The target is glutamate 5-kinase from Pseudomonas.

Target sequence: MTRRLGPATTKPPAAGAGSSTKSEVSVRDEMQAIFGQMFDSVFSESVTSFAGEYPGPGVFDPVTETTTSQPVRYSGRGVFHNYEANRIDGINILVGDIQLIALINEVSDQPAVGHELSTTDVVPILGGPLAGYRIVRVGGDPAGVHHDLQLRKA

Starting binder sequence: NSDDLIERILEIIREIIKKIDSIEVLLKVFSIVDPLYDVIEAREEGGEGVSDDDIEEAFEDIESELEELLKAVKKQQSQ

Predicted complex (target, then binder):
């Protein structure tokens, strides 16, 4: 059973703090809902589910005296898009780099540089599954609605 | 008030996404609304020298850019 801390719908404070109901959090939630419905409708054929993966923390086993780690996997969905030719400079953005646009609330972990991404379904711009790609840049606004991930084949 | 402006911005975005069929227009929407969160944050935190009029003007600029995009998207649509 989910509990709420304090009232969420209380009247505005009497101290004249204003009557604003459009906070950064509420606008982010509304925007994410708007774009999520877009992913479900007009972009549904362009959206592809993906898995992200990175090495987990090492765990020492005192019996074997070894340290092992298990991969951490997470999931999301997004649109894989080719960078426009005028943005490809051969330094920051290379030929073959892929832009992935995803919604923050639809990705189950925080993407970071070095994470490996893959798909089992066909990515339209590739005509096949994505494999062997890593995140080389994480864009987007931490308070925003979307991730903007630059992927590069390893 | 600025909540009304924000609601108008969100409604314009809803209208745009009903009509788009390209990632390029989606990326344009993201570009136009990128300042939105900065403006909301400034309103909530009362940043250095930021007046209510500055906040409203910033929201109105975002609204105007979105209205122009919506007009462009509508022009490209058949009846």
């Amino acid at each position: 059973m989910t509990r709420r801390l304090g009232p969420a719908t209380t009247k505005p404070p009497a101290a004249g703090a204003g009557s604003s109901t459009k906070s950064e959090v509420s606008v982010r939630d509304e925007m994410q809902a708007i774009f999520g419905q877009m992913f479900d409708s007009v972009f549904s054929e362009s959206v592809t589910s993906f898995a992200g993966e990175y090495p987990g923390p090492g765990v020492f086993d005192p019996v074997t005296e070894t340290t092992t780690s298990q991969p951490v996997r997470y999931s999301g969905r997004g649109v894989f898009h080719n960078y426009e030719a005028n943005r490809i400079d051969g330094i920051n953005i290379l030929v073959g780099d892929i832009q992935l646009i995803a919604l923050i609330n639809e990705v189950s972990d925080q993407p970071a540089v070095g994470h490996e991404l893959s798909t089992t379904d066909v990515v339209p711009i590739l005509g096949g599954p994505l494999a062997g790609y890593r995140i080389v840049r994480v864009g987007g606004d931490p308070a925003g609605v979307h991730h903007d991930l630059q992927l590069r084949k390893a | 008030n600025s909540d009304d402006l924000i609601e108008r911005i969100l409604e314009i975005i809803r209208e745009i996404i009903k009509k788009i069929d390209s990632i390029e227009v989606l990326l344009k929407v993201f570009s136009i609304v990128d300042p939105l969160y900065d403006v909301i944050e400034a309103r909530e935190e009362g940043g250095e020298g930021v007046s209510d009029d500055d906040i409203e003007e910033a929201f109105e600029d975002i609204e105007s850019e979105l209205e122009e995009l919506l007009k462009a998207v509508k022009k490209q649509q058949s009846q």

All structures and outcomes here are computational predictions rather than measurements.

## Variant 1: D3W+L26I

The binder's Asp3 hydrogen-bonds to target Ser20 and Thr21, while its Leu26 rests on target Phe35, Met38 and Phe43. The pair pushes predicted binding sharply downward from the starting design, the current lead. Ile26 keeps those partners, but Trp3 touches only target Ser23, and binder Glu7 loses its salt bridge to target Lys22. Lost polar anchoring may be responsible, though neither mutation is tested alone.

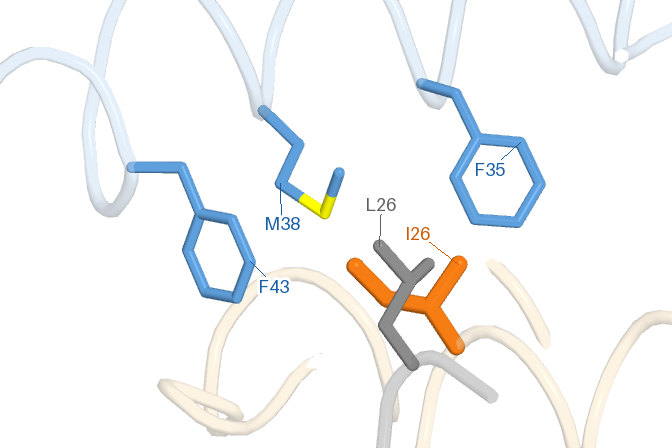
L26I with target Phe35, Met38 and Phe43 (old side chain gray, new orange, target blue). Here and below, any dashes link polar atoms that lie close in one sampled model; the text counts only contacts that most of the models share.

## Variant 2: F30H+I40F

In the binder's second helix, Phe30 contacts target Phe35 and His146, and Ile40 contacts target Glu24 and Val27. The variant is predicted to be strongly affinity-lowering. His30 hydrogen-bonds to His146, but Phe40 leaves Val27 and the binder shifts. Either added polarity at 30 or bulk at 40 could be the cause.

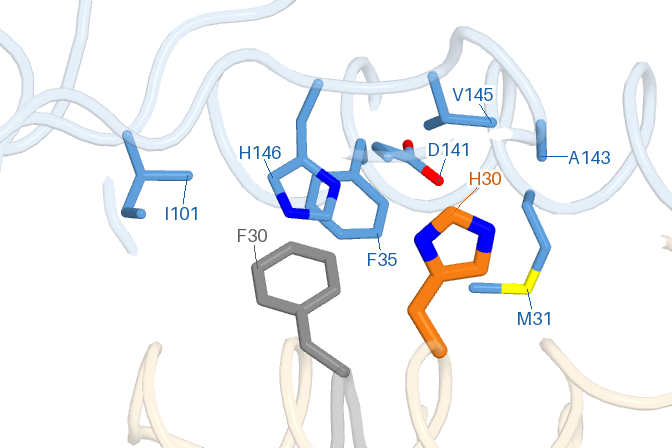
F30H with target Met31, Phe35, Val145 and His146.

## Variant 3: F30Y

This mutation adds a hydroxyl to the binder ring lying against target Phe35 and His146. It would seem to leave predicted affinity far lower. No reliable binding arrangement emerges, suggesting that the site tolerates a polar group poorly.

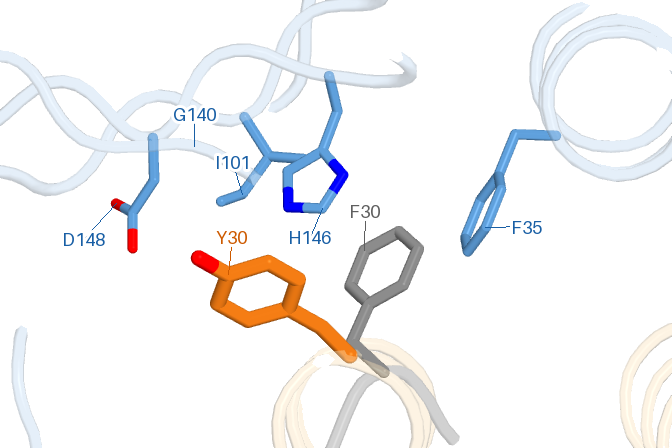
F30Y with target Phe35, Ile101 and His146.

## Variant 4: I6F

Ile6, in the binder's first helix, leans on target Lys22. Phenylalanine drives modelled binding steeply downward. The complex is too uncertain to interpret, though the ring may simply be too large.

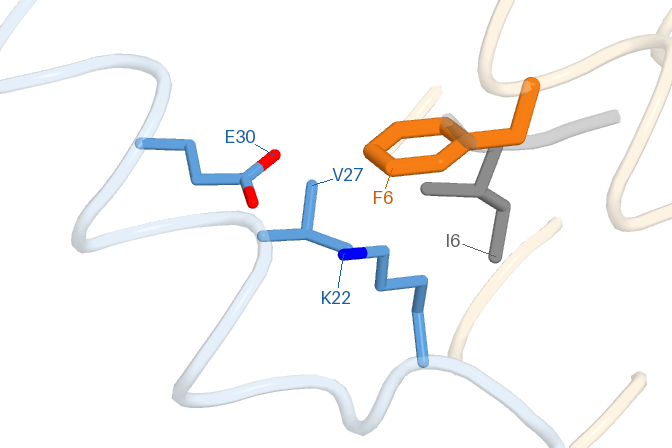
I6F with target Lys22, Val27 and Glu30.

## Variant 5: I23S

Ile23, at the start of the binder's second helix, covers the target strand residues Val79 and His81. I23S is predicted to weaken affinity greatly. Serine hydrogen-bonds to His81 but loses Val79, so nonpolar coverage probably matters more than the new bond.

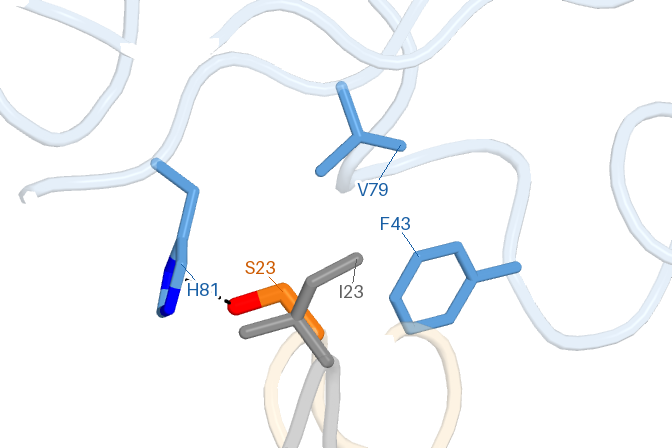
I23S with target Phe43, Val79 and His81.

## Variant 6: Y37E

The binder's Tyr37 lies against target Arg28, Met31 and Gly144. Glutamate appears to leave predicted affinity about where it was. It forms a salt bridge with Arg28, but gives up Met31 and approaches the target's like-charged Glu24, effects that plausibly cancel.

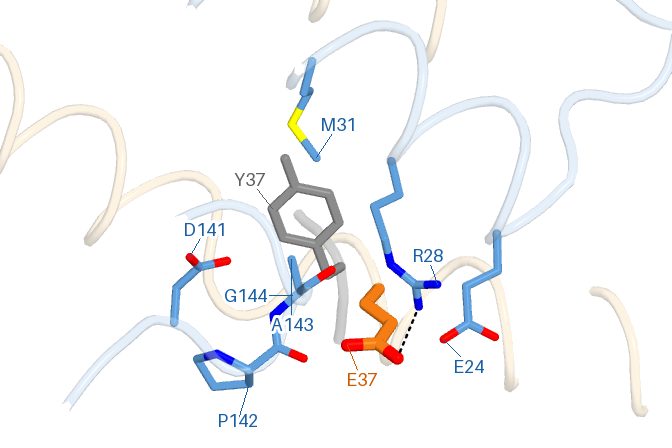
Y37E with target Glu24, Arg28 and Met31.

## Variant 7: I40H

The binder's Ile40 sits on Glu24 and Val27 of a target helix. I40H sends computed binding far downward. The model finds no convincing placement, perhaps because a polar ring is a poor partner for valine.

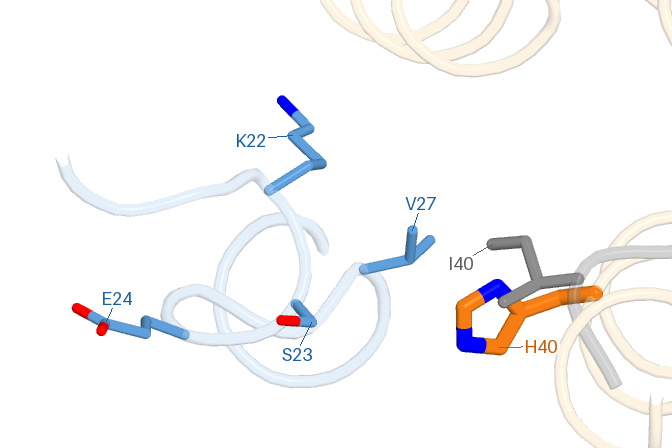
I40H with target Glu24 and Val27.

## Variant 8: I40T

Threonine keeps the branched shape of binder Ile40, which touches target Glu24 and Val27, but is smaller and more polar. The variant is predicted to be affinity-lowering. Thr40 reaches only Glu24, and although binder Leu36 picks up Val27, that apparently fails to compensate.

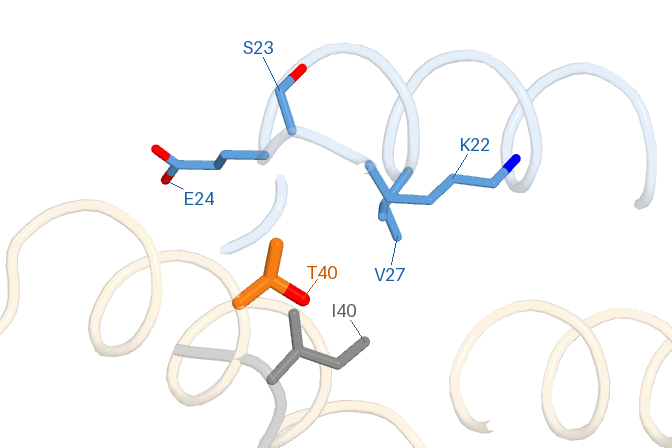
I40T with target Glu24 and Val27.

## Variant 9: L10F

Leu10, in the binder's first helix, meets target Glu30, Met31 and Ile34. L10F leaves expected affinity much lower. The ring trades Ile34 for Val27, and binder Ile13 loses target Phe35, suggesting that bulk disturbs how the helices fit.

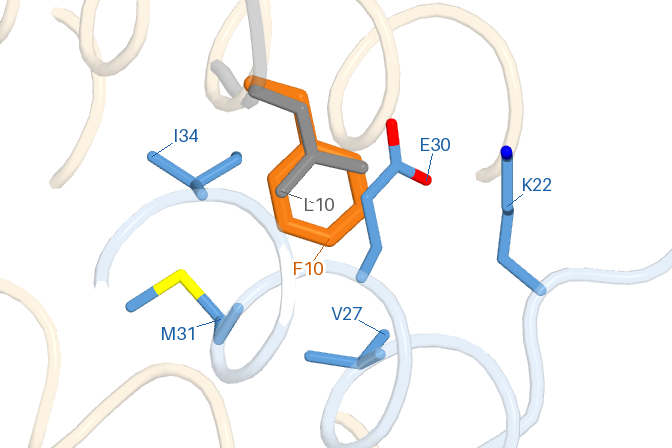
L10F with target Val27, Glu30, Met31 and Ile34.

## Variant 10: I40F+E44N

Binder Ile40 contacts target Glu24 and Val27, while binder Glu44 hydrogen-bonds to the backbone of that Glu24 despite their like charges. Together the mutations push predicted binding downward. Phe40 keeps both partners, whereas Asn44 makes no lasting contact. The lost bond or the bulkier ring could be to blame.

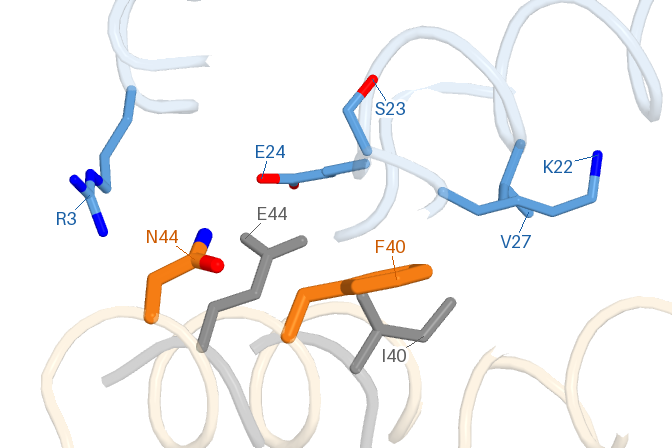
I40F+E44N with target Glu24 and Val27.

## Variant 11: I20F

Ile20, in the loop after the binder's first helix, nestles against target Met38 and Phe43. I20F is modelled as affinity-lowering. The ring loses Met38 and only grazes target Val42 and Phe43, so the compact side chain probably fits better.

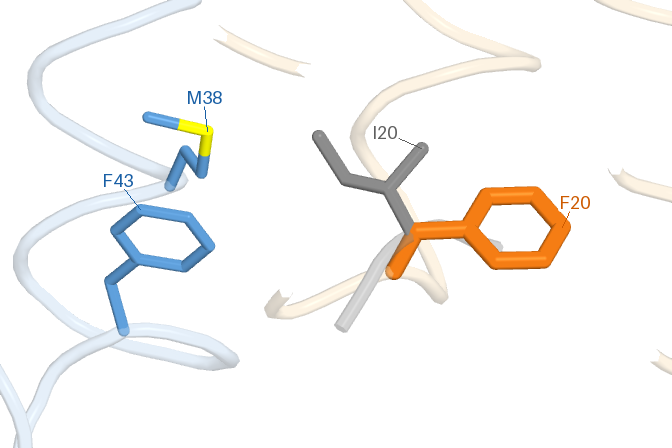
I20F with target Met38 and Phe43.

## Variant 12: F30Y+I40M

Binder Phe30 faces target Phe35 and His146, and binder Ile40 faces target Glu24 and Val27. The combination would seem to leave predicted affinity far lower. No dependable complex forms, as with F30Y alone, so little can be learned about methionine.

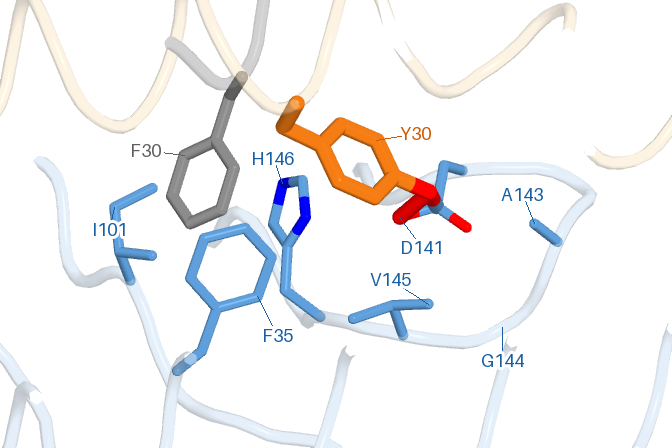
F30Y with target Phe35, Val145 and His146.

## Variant 13: L27T

Leu27, in the binder's second helix, rests on Ile101 of a target strand. Threonine moves computed binding downward. It scarcely reaches Ile101, suggesting that this position needs a longer nonpolar side chain.

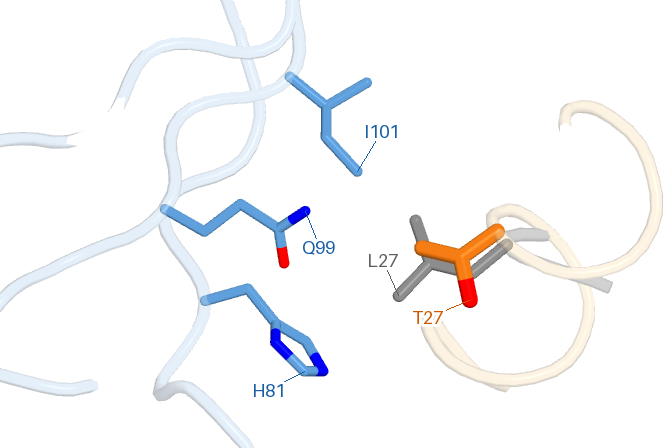
L27T with target His81, Gln99 and Ile101.

## Variant 14: I17T

Ile17, late in the binder's first helix, contacts target Ile34, Phe35 and Met38. I17T is predicted to be affinity-enhancing and becomes the current lead. Threonine keeps these partners, while binder Tyr37 gains target Val27 and a hydrogen bond to the backbone of target Arg28. A smaller residue may let the binder settle differently, though the local contacts do not explain the gain.

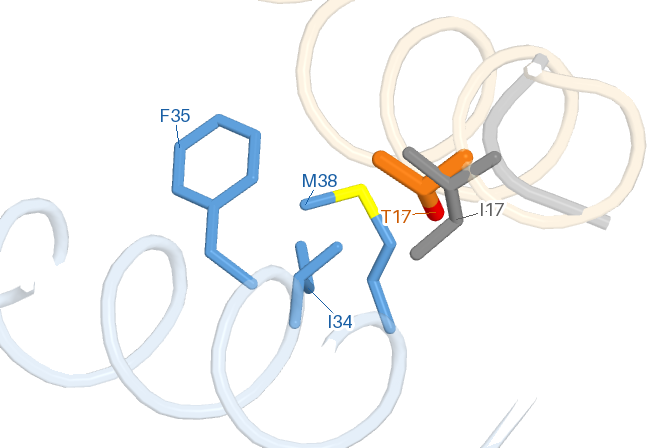
I17T with target Ile34, Phe35 and Met38.

## Variant 15: Y37E

With Thr17 in place, binder Tyr37 touches target Glu24, Val27, Arg28, Met31 and Ala143. Glutamate leaves predicted affinity essentially unchanged. It keeps the backbone bond to Arg28 but loses Val27 and Met31. Binder Leu36 takes over Val27, which may offset the loss.

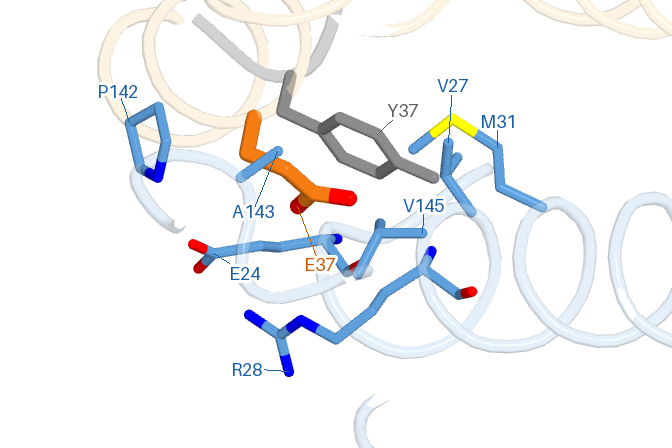
Y37E with target Glu24, Arg28 and Ala143.

## Variant 16: L26F+V29F

Binder Leu26 and Val29 both contact target Phe35, with Leu26 also reaching Met38 and Phe43. The pair pushes modelled binding sharply downward. Phe26 adds target Phe39 and Phe29 adds target Met31, but binder Leu10 and Ile13 lose target Glu30 and Phe35, respectively. The rings together may wedge the first helix away.

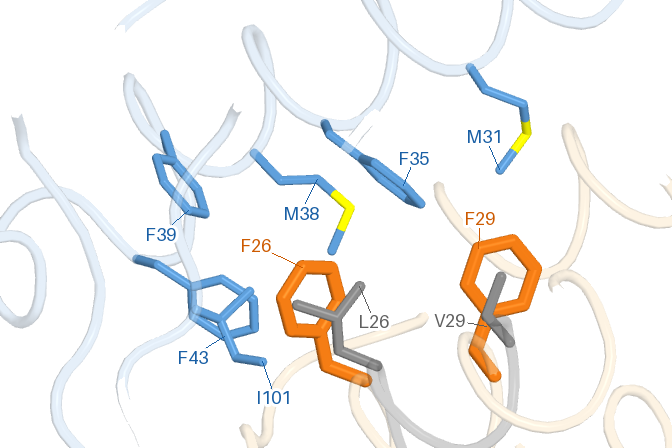
L26F+V29F with target Met31, Phe35, Phe39 and Phe43.

## Variant 17: Y37L+Q77N

Binder Tyr37 spans the target surface around Val27, Arg28 and Met31, while Gln77, in the binder's third helix, has no persistent target contact. The variant is predicted to raise affinity and becomes the current lead, retaining Thr17. Leu37 keeps those partners and reaches target Gly144, and binder Phe30 gains target Val145. Asn77 stays out of contact, so a snugger leucine is the likelier explanation, but the mutations are not tested separately.

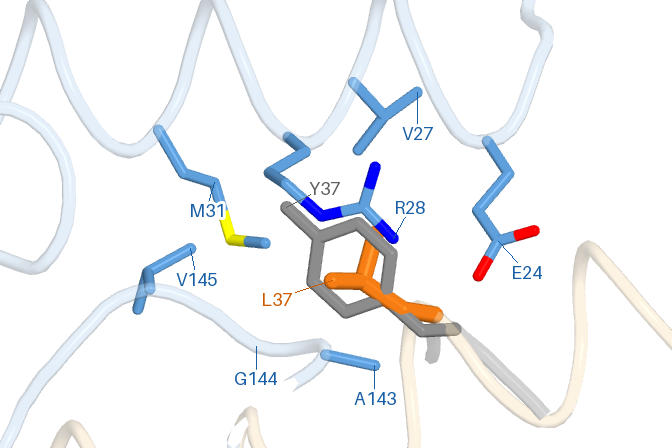
Y37L with target Val27, Arg28, Met31 and Gly144.

## Variant 18: I40L

In the current lead, binder Ile40 touches target Ser23, Glu24 and Val27. Leucine would seem to leave predicted affinity where it was. It loses Ser23 but keeps the others, consistent with a preference for aliphatic side chains of this size.

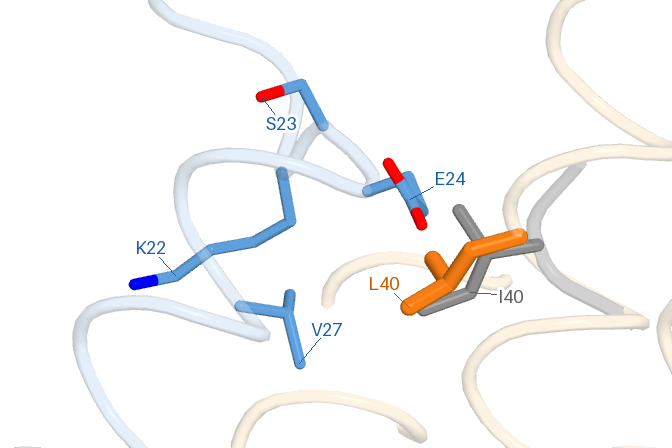
I40L with target Ser23, Glu24 and Val27.

## Variant 19: L10I+K18Q

Binder Leu10 now contacts target Glu30, while binder Lys18 only brushes target Val42. The pair moves computed binding essentially nowhere. Gln18 stays peripheral and Ile10 adds target Val27 and Met31, but binder Leu36 and Leu37 lose Met31. Packing seems redistributed rather than improved.

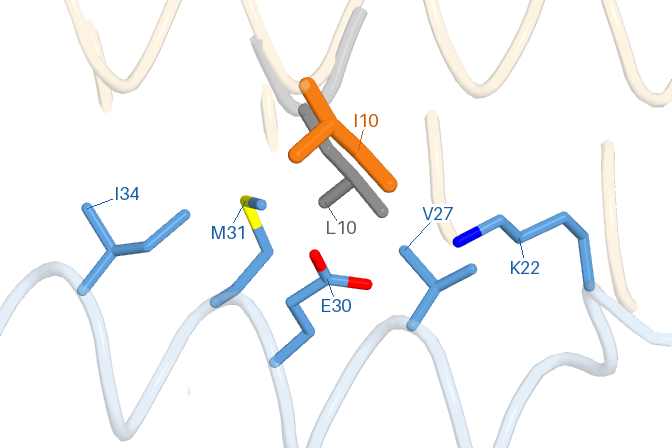
L10I with target Val27, Glu30 and Met31.

## What the target asks of a binder

The best design is variant 17, which carries I17T+Y37L+Q77N and is predicted to bind far better than the starting design.

Final binder sequence: NSDDLIERILEIIREITKKIDSIEVLLKVFSIVDPLLDVIEAREEGGEGVSDDDIEEAFEDIESELEELLKAVKKQNSQ

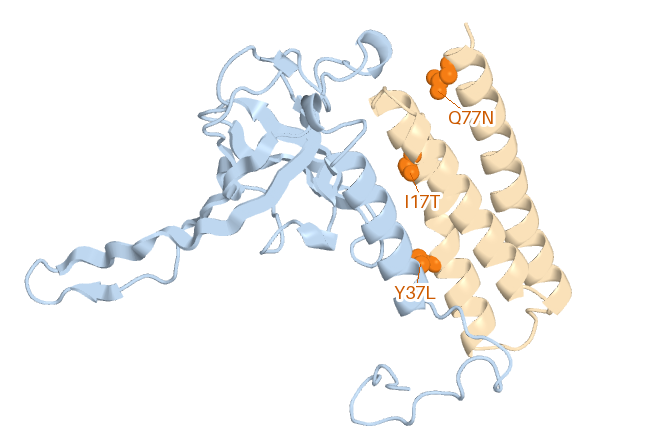
The final complex, with the target pale blue, the binder pale orange and the changed side chains as orange spheres.

The predictions favor closely fitted nonpolar coverage of the target's helical face, from Val27 to Met38, and its neighboring strands. On the binder, that means phenylalanine at 30 against target Phe35 and His146, isoleucine at 23 and leucine at 27 over the strands, and Ile20 and Leu26 against target Met38 and Phe43. Binder positions 10 and 40 appear to accept leucine or isoleucine. Threonine is favored over isoleucine at 17, and leucine at 37, at least alongside Asn77. At the edge, the best design retains bonds from binder Asp3, Glu7 and Arg43 to the target loop spanning Ser20 to Lys22.

The predictions argue against phenylalanine at binder positions 6, 10 and 20, or at 26 and 29 together. They also disfavor tyrosine at 30, histidine at 40, and small polar residues at 23, 27 and 40. A new hydrogen bond or salt bridge brings no predicted gain in the variants where it replaces nonpolar packing.